# Nanobody design against a phage VRR-NUC domain protein

The target was a VRR-NUC domain-containing protein from an unclassified member of the Caudoviricetes, the tailed phages. The sequence used may represent just one domain of the protein.

Target sequence: MNYPSESVIQKQSIQALKTMGYTVYRSNSGNGGNYHIQALPKGFSDCFGYDKSGRYFEIEFKDHRGKPRDVQIENHERLTKDHIIHGLARSPEEAIKIVTHGLIGFGF

Starting nanobody (VHH) sequence: DVQLVESGGGLVQPGGSLRLSCAASESISGNYVHAWYRQGPGEQRELVAVIIPGGITIYADSVKGRFTISRDNAKNMVYLLMSNLRPEDTAVYYCNRIFGKPWGQGTQVTVSS

Predicted starting complex, target first:
Amino acid sequence: MNYPSESVIQKQSIQALKTMGYTVYRSNSGNGGNYHIQALPKGFSDCFGYDKSGRYFEIEFKDHRGKPRDVQIENHERLTKDHIIHGLARSPEEAIKIVTHGLIGFGF
Amino acid sequence: DVQLVESGGGLVQPGGSLRLSCAASESISGNYVHAWYRQGPGEQRELVAVIIPGGITIYADSVKGRFTISRDNAKNMVYLLMSNLRPEDTAVYYCNRIFGKPWGQGTQVTVSS
């Protein structure tokens, strides 16, 4: 079986969310279109954005074998305590589910 | 919907500073994204600055390095500290939750030499 890379999963997931009408920024881009994003803390997720009600979300991407690093687990614990929509997605389907269902801590 | 009341605008010289305040009628606690917008004469309302839960901020390129958005959840306040103001910053400034309605009346900022 040919498993997609993390970067493919990330690209496809972000495109799918944007097509569905969500606002999504890549964390490593340094900007969000016409906007400047401040420097992000260690362990910050791969992308972030807003759901359709204006609630914030973060998504970490991993391929089928990838494991979150300790700083990413620390970030996840903070987000969970604060009841922030977030998760670890290994497919575009999982990324969509995190956002559309408002999941907290999915995949960690 | 949360009522948001903007204040702190005024007339200021180029290079000057102002702090805008946004008072919310209900809790602005951390799960929602808040923003400042502005609308110049004859222009569409544009997004100026965003504050995300956890304190992450995003700025329009035109105000980067000059404006600072902040929030105080305990006081139900969102702020915009504006420095090194330019005539192009002249606008009515609005505060709102992302996708929020209704809009407040805004607060006028006029930068004139």
């Amino acid at each position: 079986m040919n498993y997609p890379s993390e970067s493919v999963i990330q690209k496809q997931s972000i495109q799918a969310l944007k097509t569905m009408g969500y606002t999504v920024y890549r964390s490593n881009s340094g900007n969000g279109g016409n906007y400047h994003i401040q420097a992000l803390p260690k362990g910050f997720s791969d992308c972030f954005g807003y759901d359709k009600s204006g609630r914030y979300f973060e998504i970490e991407f991993k391929d089928h074998r990838g494991k979150p690093r300790d700083v990413q687990i620390e970030n996840h614990e903070r987000l969970t305590k604060d009841h922030i929509i977030h998760g670890l997605a290994r497919s575009p389907e999982e990324a969509i589910k995190i956002v559309t269902h408002g999941l907290i801590g999915f995949g960690f | 919907d949360v009522q948001l009341v903007e204040s702190g605008g005024g007339l200021v010289q180029p290079g000057g500073s102002l702090r805008l305040s946004c008072a919310a009628s209900e809790s602005i606690s951390g799960n929602y994204v808040h923003a400042w917008y502005r609308q110049g004469p004859g222009e569409q309302r544009e997004l100026v600055a965003v504050i995300i839960p956890g304190g992450i901020t995003i700025y329009a390129d035109s105000v980067k390095g000059r404006f600072t958005i902040s929030r105080d959840n305990a006081k139900n306040m969102v702020y915009l500290l504006m420095s090194n103001l330019r005539p192009e910053d002249t606008a009515v400034y609005y505060c709102n939750r992302i996708f929020g309605k209704p809009w407040g009346q805004g607060t006028q900022v006029t930068v004139s030499s």

The modelled site lay mostly on the target's strands and loops. It included aromatic and aliphatic side chains (Tyr25, Ile37, Leu40, Phe44, Phe48, Tyr50 and Tyr56), the backbone from Asn34 to Gln38, a polar stretch from Asp51 to Arg55, and a loop carrying His83 and Ile84.

Structures and binding outcomes alike were computed, with no affinity measurements behind them. A script made each variant from the best design so far, called the current lead, and the two were then compared. All changes were in the binder, which is numbered sequentially along its chain rather than by an antibody scheme.

## Hydrophobic side chains in the binder's CDR loops

The first variant carried Ile56Tyr in CDR2. The starting design could not be placed reliably on the target, so none of its residues had known partners. Predicted binding was essentially unchanged, and the change was not kept. Placement remained uncertain with the aromatic side chain, leaving no contacts to interpret.

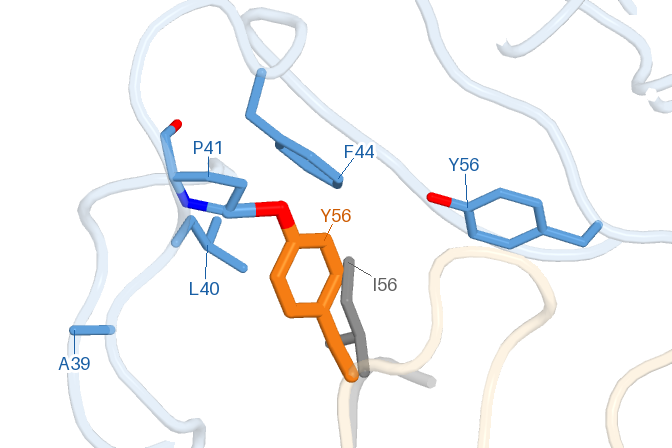
Ile56Tyr, with the old side chain in gray, the new one in orange, and target Ala39, Leu40, Pro41, Phe44 and Tyr56 in blue. Each close-up shows one of several predicted models, with close polar atoms joined by dashes; the text goes by what most predictions agree on, which may be fewer bonds.

Ile58Ser put a small polar residue at another CDR2 position whose partners were unknown. It was predicted to weaken binding, so Ile58 stayed. Lost hydrophobic surface may have been the cause, but there was no dependable model of the complex to support this.

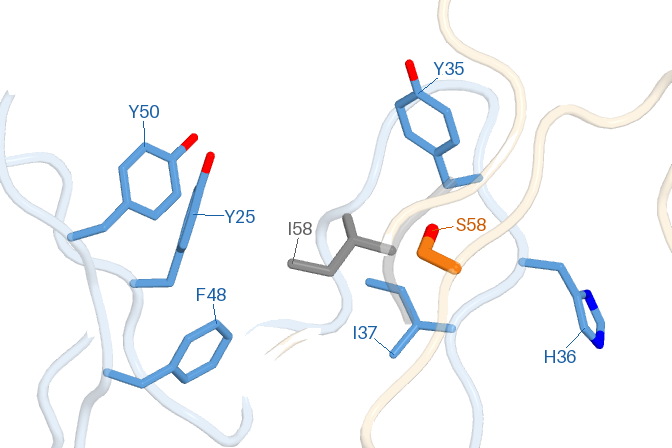
Ile58Ser beside target Tyr25, Tyr35, Ile37 and Phe48.

In CDR3, Phe99His exchanged a ring with no assigned contacts for a smaller, more polar one. Predicted binding stayed about the same, and Phe99 was retained. The nanobody still had no settled position on the target.

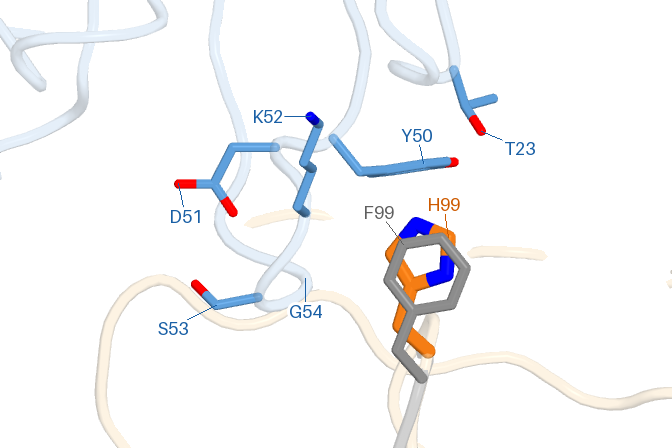
Phe99His near target Tyr50, Asp51 and Lys52.

Val33Trp greatly enlarged a CDR1 side chain, again one without known partners. Predicted binding was reduced, and the starting design remained the current lead. The indole may have been too bulky, although this variant's placement was too uncertain to show a clash.

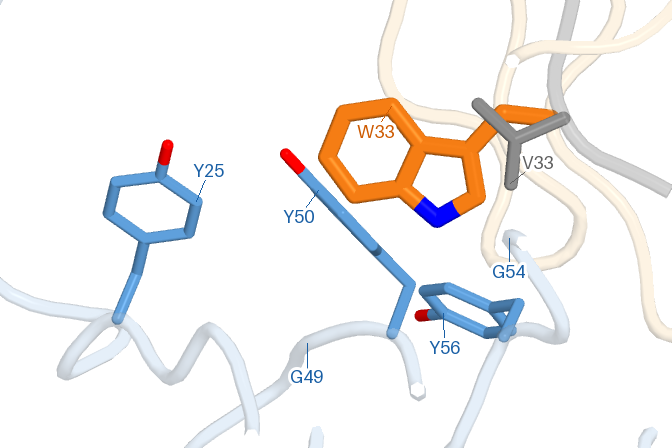
Val33Trp with target Tyr25, Tyr50, Gly54 and Tyr56.

## Around the target's Tyr50 to Tyr56 segment

Asn31Thr in CDR1 came together with Ile52Pro in CDR2, and neither original residue had assignable contacts. Predicted binding was greatly improved, and this variant became the current lead.

The complex now had a well-defined arrangement. Binder Thr31 formed a backbone-to-backbone hydrogen bond with target Tyr56 and rested against target Ile84, while binder Pro52 lay against the same tyrosine. Proline restricts a loop's flexibility and often sits well on aromatic rings, and threonine offers a methyl group for nonpolar contact. Either could have helped, but the changes were not tested separately.

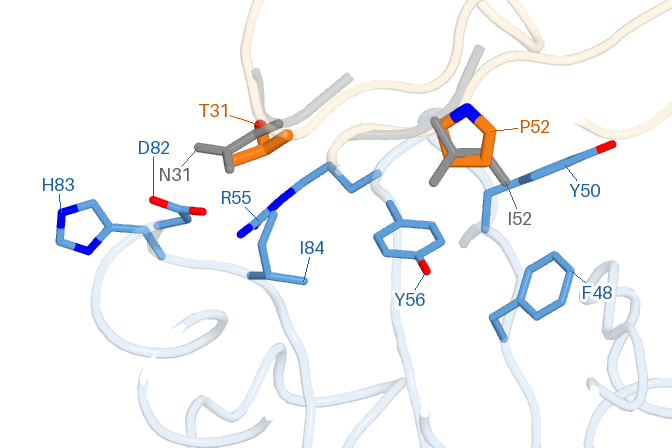
Asn31Thr and Ile52Pro among target Phe48, Arg55, Tyr56, His83 and Ile84.

Phe99Pro replaced the CDR3 ring that, in the new lead, leaned on target Tyr50 and Lys52. The change was predicted to weaken binding severely and was discarded. The nanobody could no longer be placed with confidence. Proline removes both the flat ring and the backbone NH, and it may also have bent CDR3 out of shape.

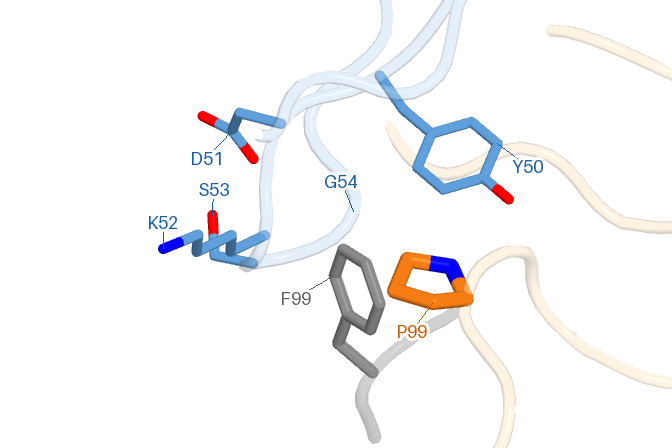
Phe99Pro alongside the target segment from Tyr50 to Gly54.

Tyr32His altered a CDR1 residue that lay against target Gly54 and Arg55. Predicted binding improved by a large margin, and His32 was carried forward. Histidine kept the same partners, while the neighboring binder Thr31 gained contact with target Arg55 and His83. The smaller ring may have let CDR1 settle more closely against the target.

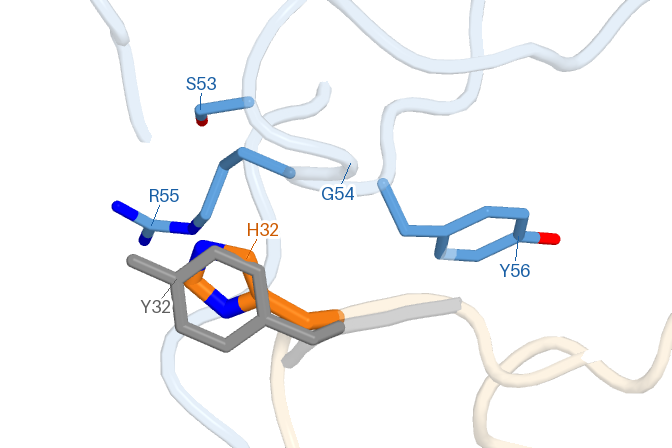
Tyr32His with target Ser53, Gly54, Arg55 and Tyr56.

Val33Thr swapped a methyl group for a hydroxyl. The valine had touched target Tyr50 and Tyr56 and shared a backbone hydrogen bond with target Gly54. Predicted binding was sharply reduced, so Val33 stayed. No reliable arrangement of the complex remained. Since threonine has nearly the same shape as valine, the likely cost was placing a polar group against the aromatic rings. Together with the tryptophan result, this suggested a need for a small, nonpolar residue.

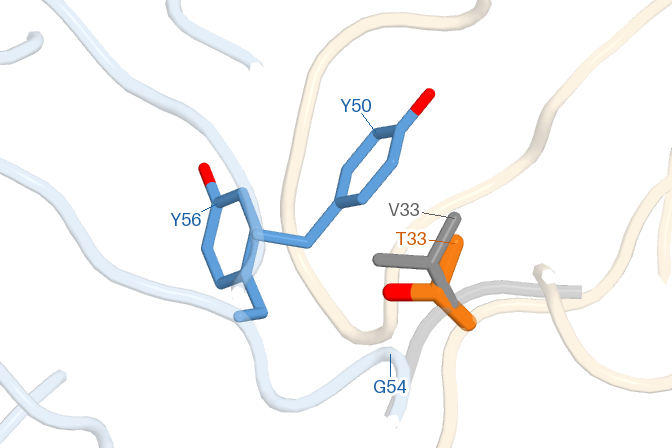
Val33Thr overlaid on the current lead's pose, with target Tyr50, Gly54 and Tyr56.

## CDR2 and CDR1 near target Leu40 and Arg55

Ile56Thr shortened the CDR2 side chain that nestled against target Leu40, Phe44 and Phe48. This was predicted to weaken binding greatly and was not adopted. Threonine only grazed that patch, and binder Thr31 lost its packing against target Arg55 and His83. A shorter, more polar residue probably covered the hydrophobic surface poorly.

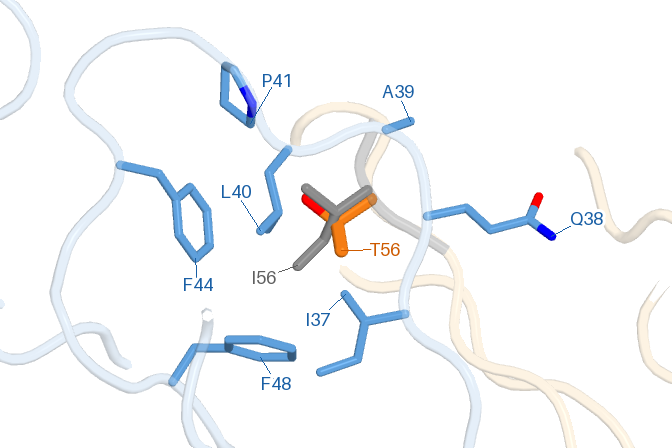
Ile56Thr facing target Ile37, Leu40, Phe44 and Phe48.

Gly55Ser added a side chain where CDR2 had made only faint contact with target Ala39. Predicted binding was reduced, and the glycine was kept. Serine formed a hydrogen bond to the Ala39 backbone, and binder Ile56 reached target Ile37. However, binder Thr31 lost its packing on target Arg55 and His83, as did binder Ile58 on target Tyr25. The local gains may have come at the price of a shifted interface.

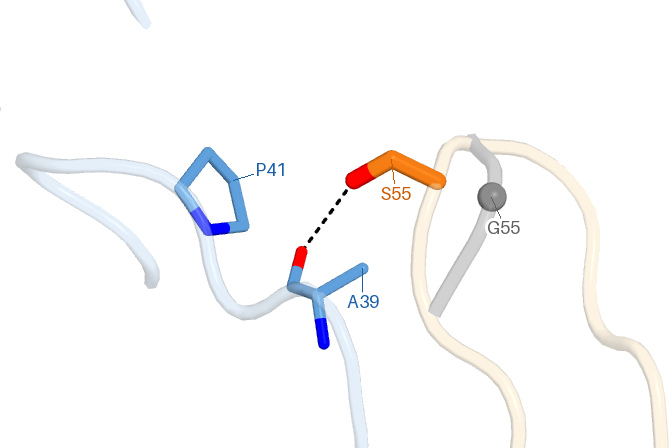
Gly55Ser next to target Ala39 and Pro41.

Thr31Ile was paired with Gly55Asp. The threonine had contacted target Arg55 and His83 and bonded to the backbone of target Tyr56, while the glycine had brushed target Ala39. Predicted binding was much reduced, and both changes were dropped. Binder Ile31 kept the backbone bond and the Arg55 contact but traded His83 for target Ile84. Binder Asp55 scarcely reached target Gln38 and Ala39. A charge without a partner, or the loss of glycine's flexibility, could have been costly, but neither change was isolated.

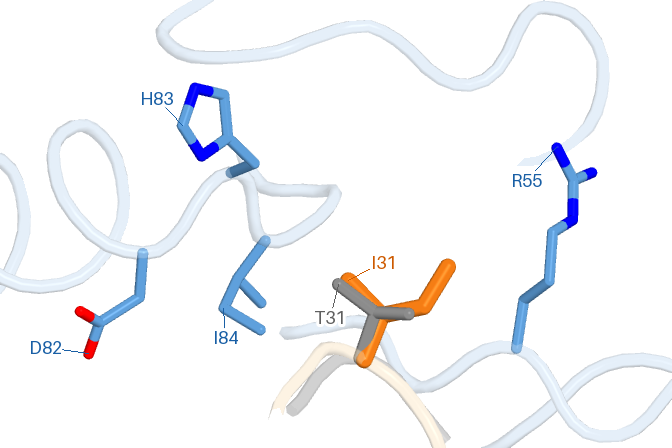
Thr31Ile with target Arg55, Asp82, His83 and Ile84.

Ile56Trp put a large aromatic group where isoleucine had met target Leu40, Phe44 and Phe48. It was predicted to weaken binding substantially, and the current lead stood. Tryptophan kept those partners and added target Ile37, Ala39 and Tyr56, while binder Thr31 gained target Ile84. These contacts did not explain the loss, though the ring may have fitted only with strain.

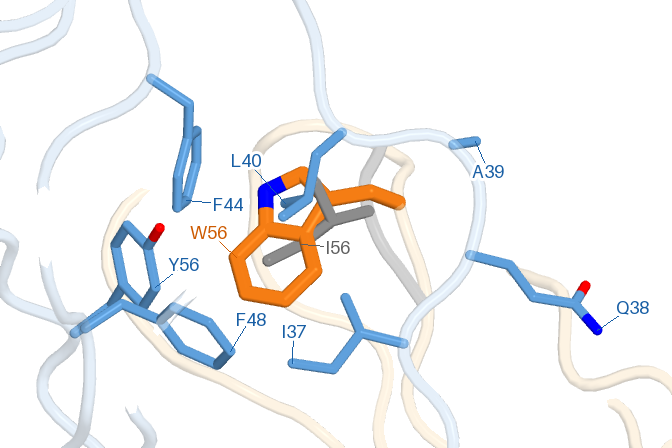
Ile56Trp among target Ile37, Leu40, Phe44, Phe48 and Tyr56.

Gly55Ala and Tyr59Asp were made together in CDR2. The glycine had skimmed target Ala39, and the tyrosine had rested on target Gln38 while its backbone paired with that of target His36. Predicted binding was greatly reduced, and neither change was kept. Binder Ala55 still hardly met Ala39, whereas Asp59 retained the backbone pairing and hydrogen-bonded to Gln38. Binder Thr31 exchanged target Arg55 and His83 for Ile84. The resemblance to Gly55Ser hinted that a side chain at binder position 55 disturbed the fit, although the aspartate may also have contributed.

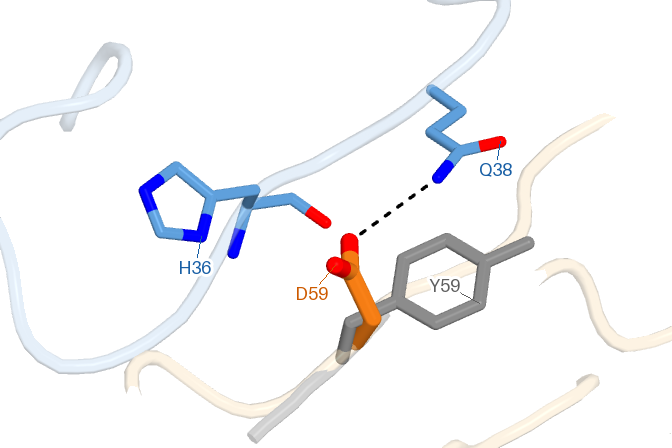
Tyr59Asp beside target His36 and Gln38.

Thr31Gln and His32Leu changed adjacent CDR1 residues. Both had touched target Arg55, with the threonine also lying on target His83 and the histidine on target Gly54. The pair was predicted to weaken binding markedly and was set aside. Binder Gln31 preserved the backbone bond to target Tyr56 and added a hydrogen bond to the His83 backbone, but lost threonine's packing. Binder Leu32 kept only Arg55. A looser CDR1 fit was a plausible cause, arising from either change or both.

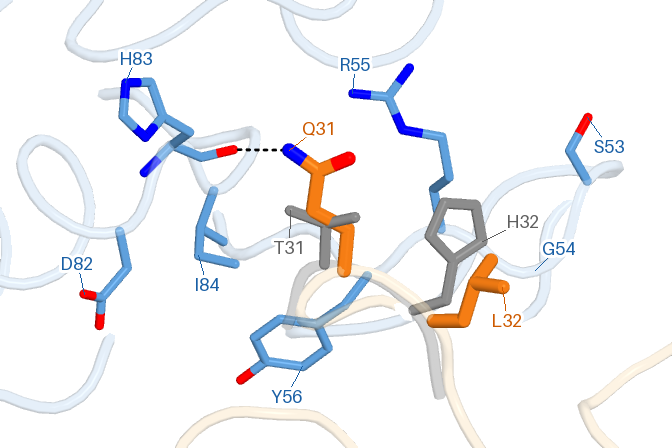
Thr31Gln and His32Leu with target Gly54, Arg55, Tyr56 and His83.

Ile56Pro and Tyr59Arg replaced the isoleucine on target Leu40, Phe44 and Phe48 and the tyrosine on target Gln38. Predicted binding was strongly reduced, leaving the current lead in place. Proline still met the hydrophobic patch and added target Ile37, while arginine kept only the backbone bond to target His36. Binder Thr57 gained a hydrogen bond to Gln38, and binder Thr31 lost target Arg55 but gained Ile84. Proline may have strained CDR2, but the contacts gave no clear explanation.

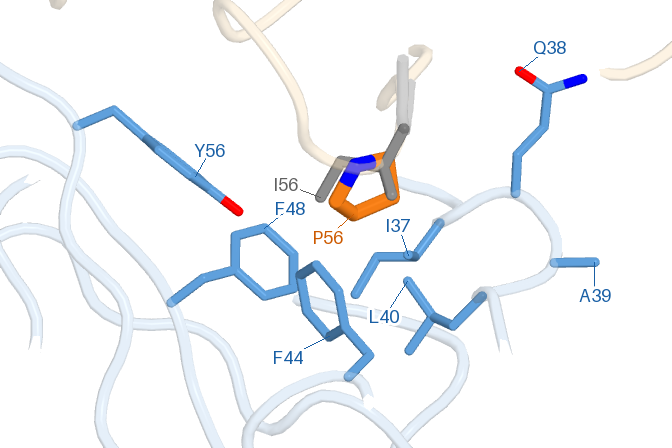
Ile56Pro against target Ile37, Leu40, Phe44 and Phe48.

## CDR3 and the polar parts of the site

Ile98Gly removed a CDR3 side chain that had pressed on target Tyr50. Predicted binding was improved, and the variant became the current lead. Glycine made only glancing contact with the target from Tyr50 to Gly54, but other binder residues gained partners: Val50 met target Tyr50, Ile56 met target Ile37, and Phe99 met target Asp51. Less bulk or a more flexible backbone may have allowed the surrounding surfaces to close up.

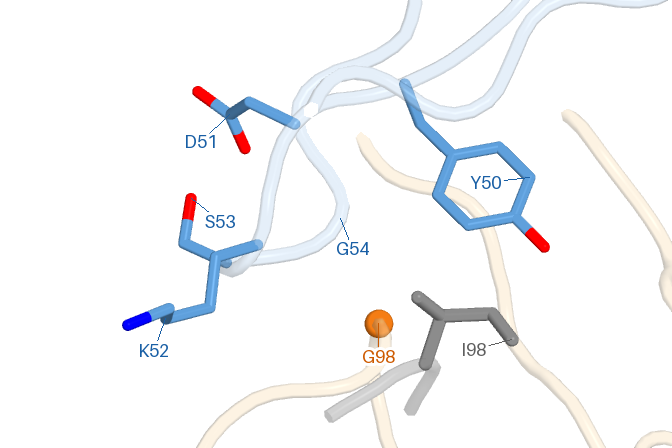
Ile98Gly with the target segment from Tyr50 to Gly54.

Thr31Asp introduced a negative charge where threonine had lain against target Arg55 and His83. Predicted binding was effectively unchanged, so Thr31 stayed. Aspartate formed a salt bridge with Arg55 and kept the backbone bond to target Tyr56, but no longer packed against His83. The attraction may have been offset by that loss and by the cost of stripping water from the charges.

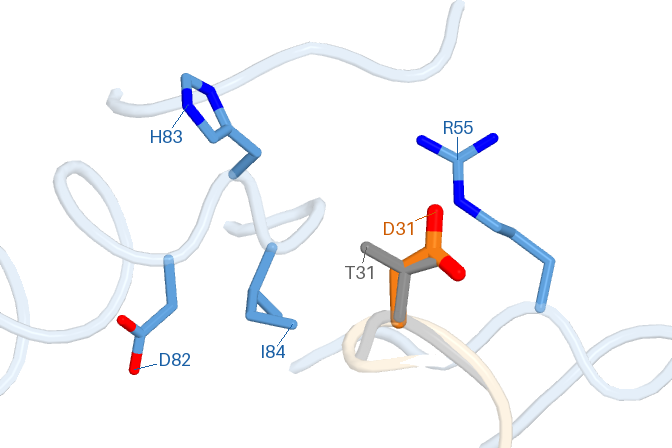
Thr31Asp near target Arg55, Asp82, His83 and Ile84.

Tyr59Glu was combined with Phe99Tyr. The tyrosine had rested on target Gln38, and the phenylalanine had contacted target Tyr50, Asp51 and Lys52, with a backbone bond to the lysine. The pair left predicted binding about level and was not carried forward. Binder Glu59 lost the Gln38 contact but kept its backbone bond to target His36. Binder Tyr99 retained phenylalanine's contacts and added hydrogen bonds to the backbones of target Gly21 and Lys52. Both changes may have been neutral, or their effects may have cancelled.

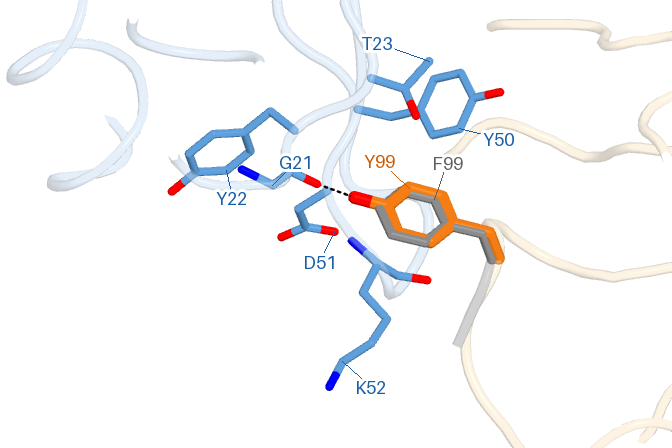
Phe99Tyr with target Gly21, Tyr50, Asp51 and Lys52.

Tyr59Met replaced the ring lying on target Gln38 with a flexible, nonpolar chain. Predicted binding was practically unchanged, and the current lead was retained. Methionine lost the ring's contact but preserved the backbone bond to target His36. Elsewhere, binder Thr57 gained a hydrogen bond to Gln38, binder Asp61 met target Tyr35, and binder Ile56 lost target Ile37. This suggested that the tyrosine ring was dispensable in this design.

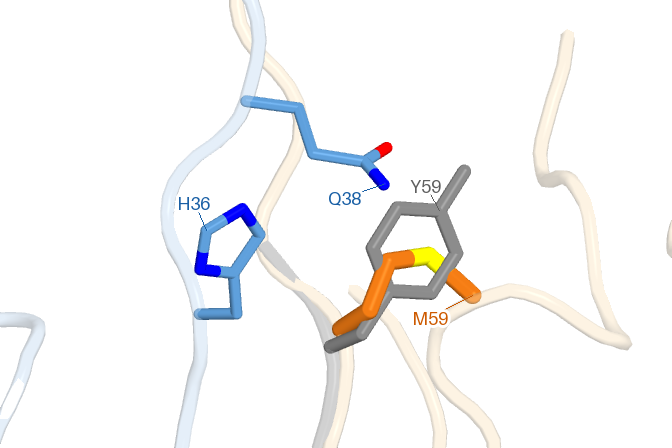
Tyr59Met alongside target His36 and Gln38.

## The interface as a whole

The best design carried Asn31Thr, Tyr32His, Ile52Pro and Ile98Gly. Its predicted binding was greatly improved over the start, and its interface was modelled with confidence.

Final nanobody sequence: DVQLVESGGGLVQPGGSLRLSCAASESISGTHVHAWYRQGPGEQRELVAVIPPGGITIYADSVKGRFTISRDNAKNMVYLLMSNLRPEDTAVYYCNRGFGKPWGQGTQVTVSS

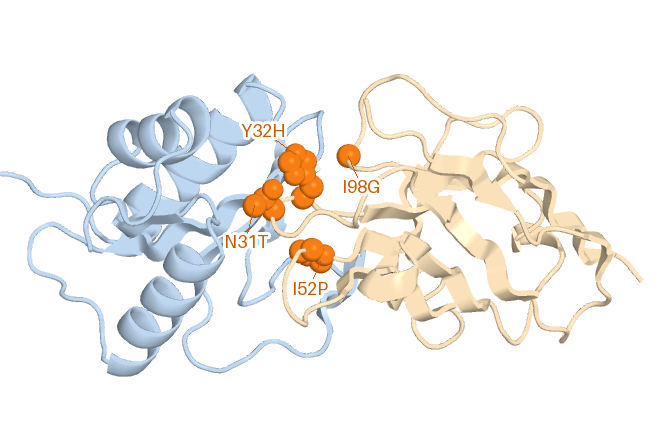
The final complex, with the target in pale blue, the binder in pale orange, and side chains that differ from the start as orange spheres.

The predictions favored a binder that paired with the target's backbone. Binder Thr31 and Val33 bonded in this way to target Tyr56 and Gly54, binder Thr57, Tyr59 and Asp61 to target Gln38, His36 and Asn34, and both Phe99 and Gly100 of the binder to target Lys52. Framework residues Leu47 and Lys64 added packing against target Tyr35 and His36.

Over the target's aromatic surface, the predictions favored nonpolar side chains of modest size: Val33 on target Tyr50 and Tyr56, Ile56 on target Ile37, Leu40, Phe44 and Phe48, and Ile58 on target Tyr25, Tyr35 and Phe48. Binder Pro52 and Pro53 covered target Tyr56, though the benefit of Pro52 was never separated from that of Thr31. The preferred binder also had histidine at 32, glycine at 55 and 98, and an aromatic ring at 99. Aspartate at 31 and methionine at 59 were tolerated without gain.

The predictions argued against small polar residues at binder positions 33, 56 and 58, tryptophan at 33 or 56, proline at 99, and probably any side chain at 55. Added hydrogen bonds or a salt bridge were not enough to improve predicted binding, which appeared to depend more on all three CDR loops fitting the target at once.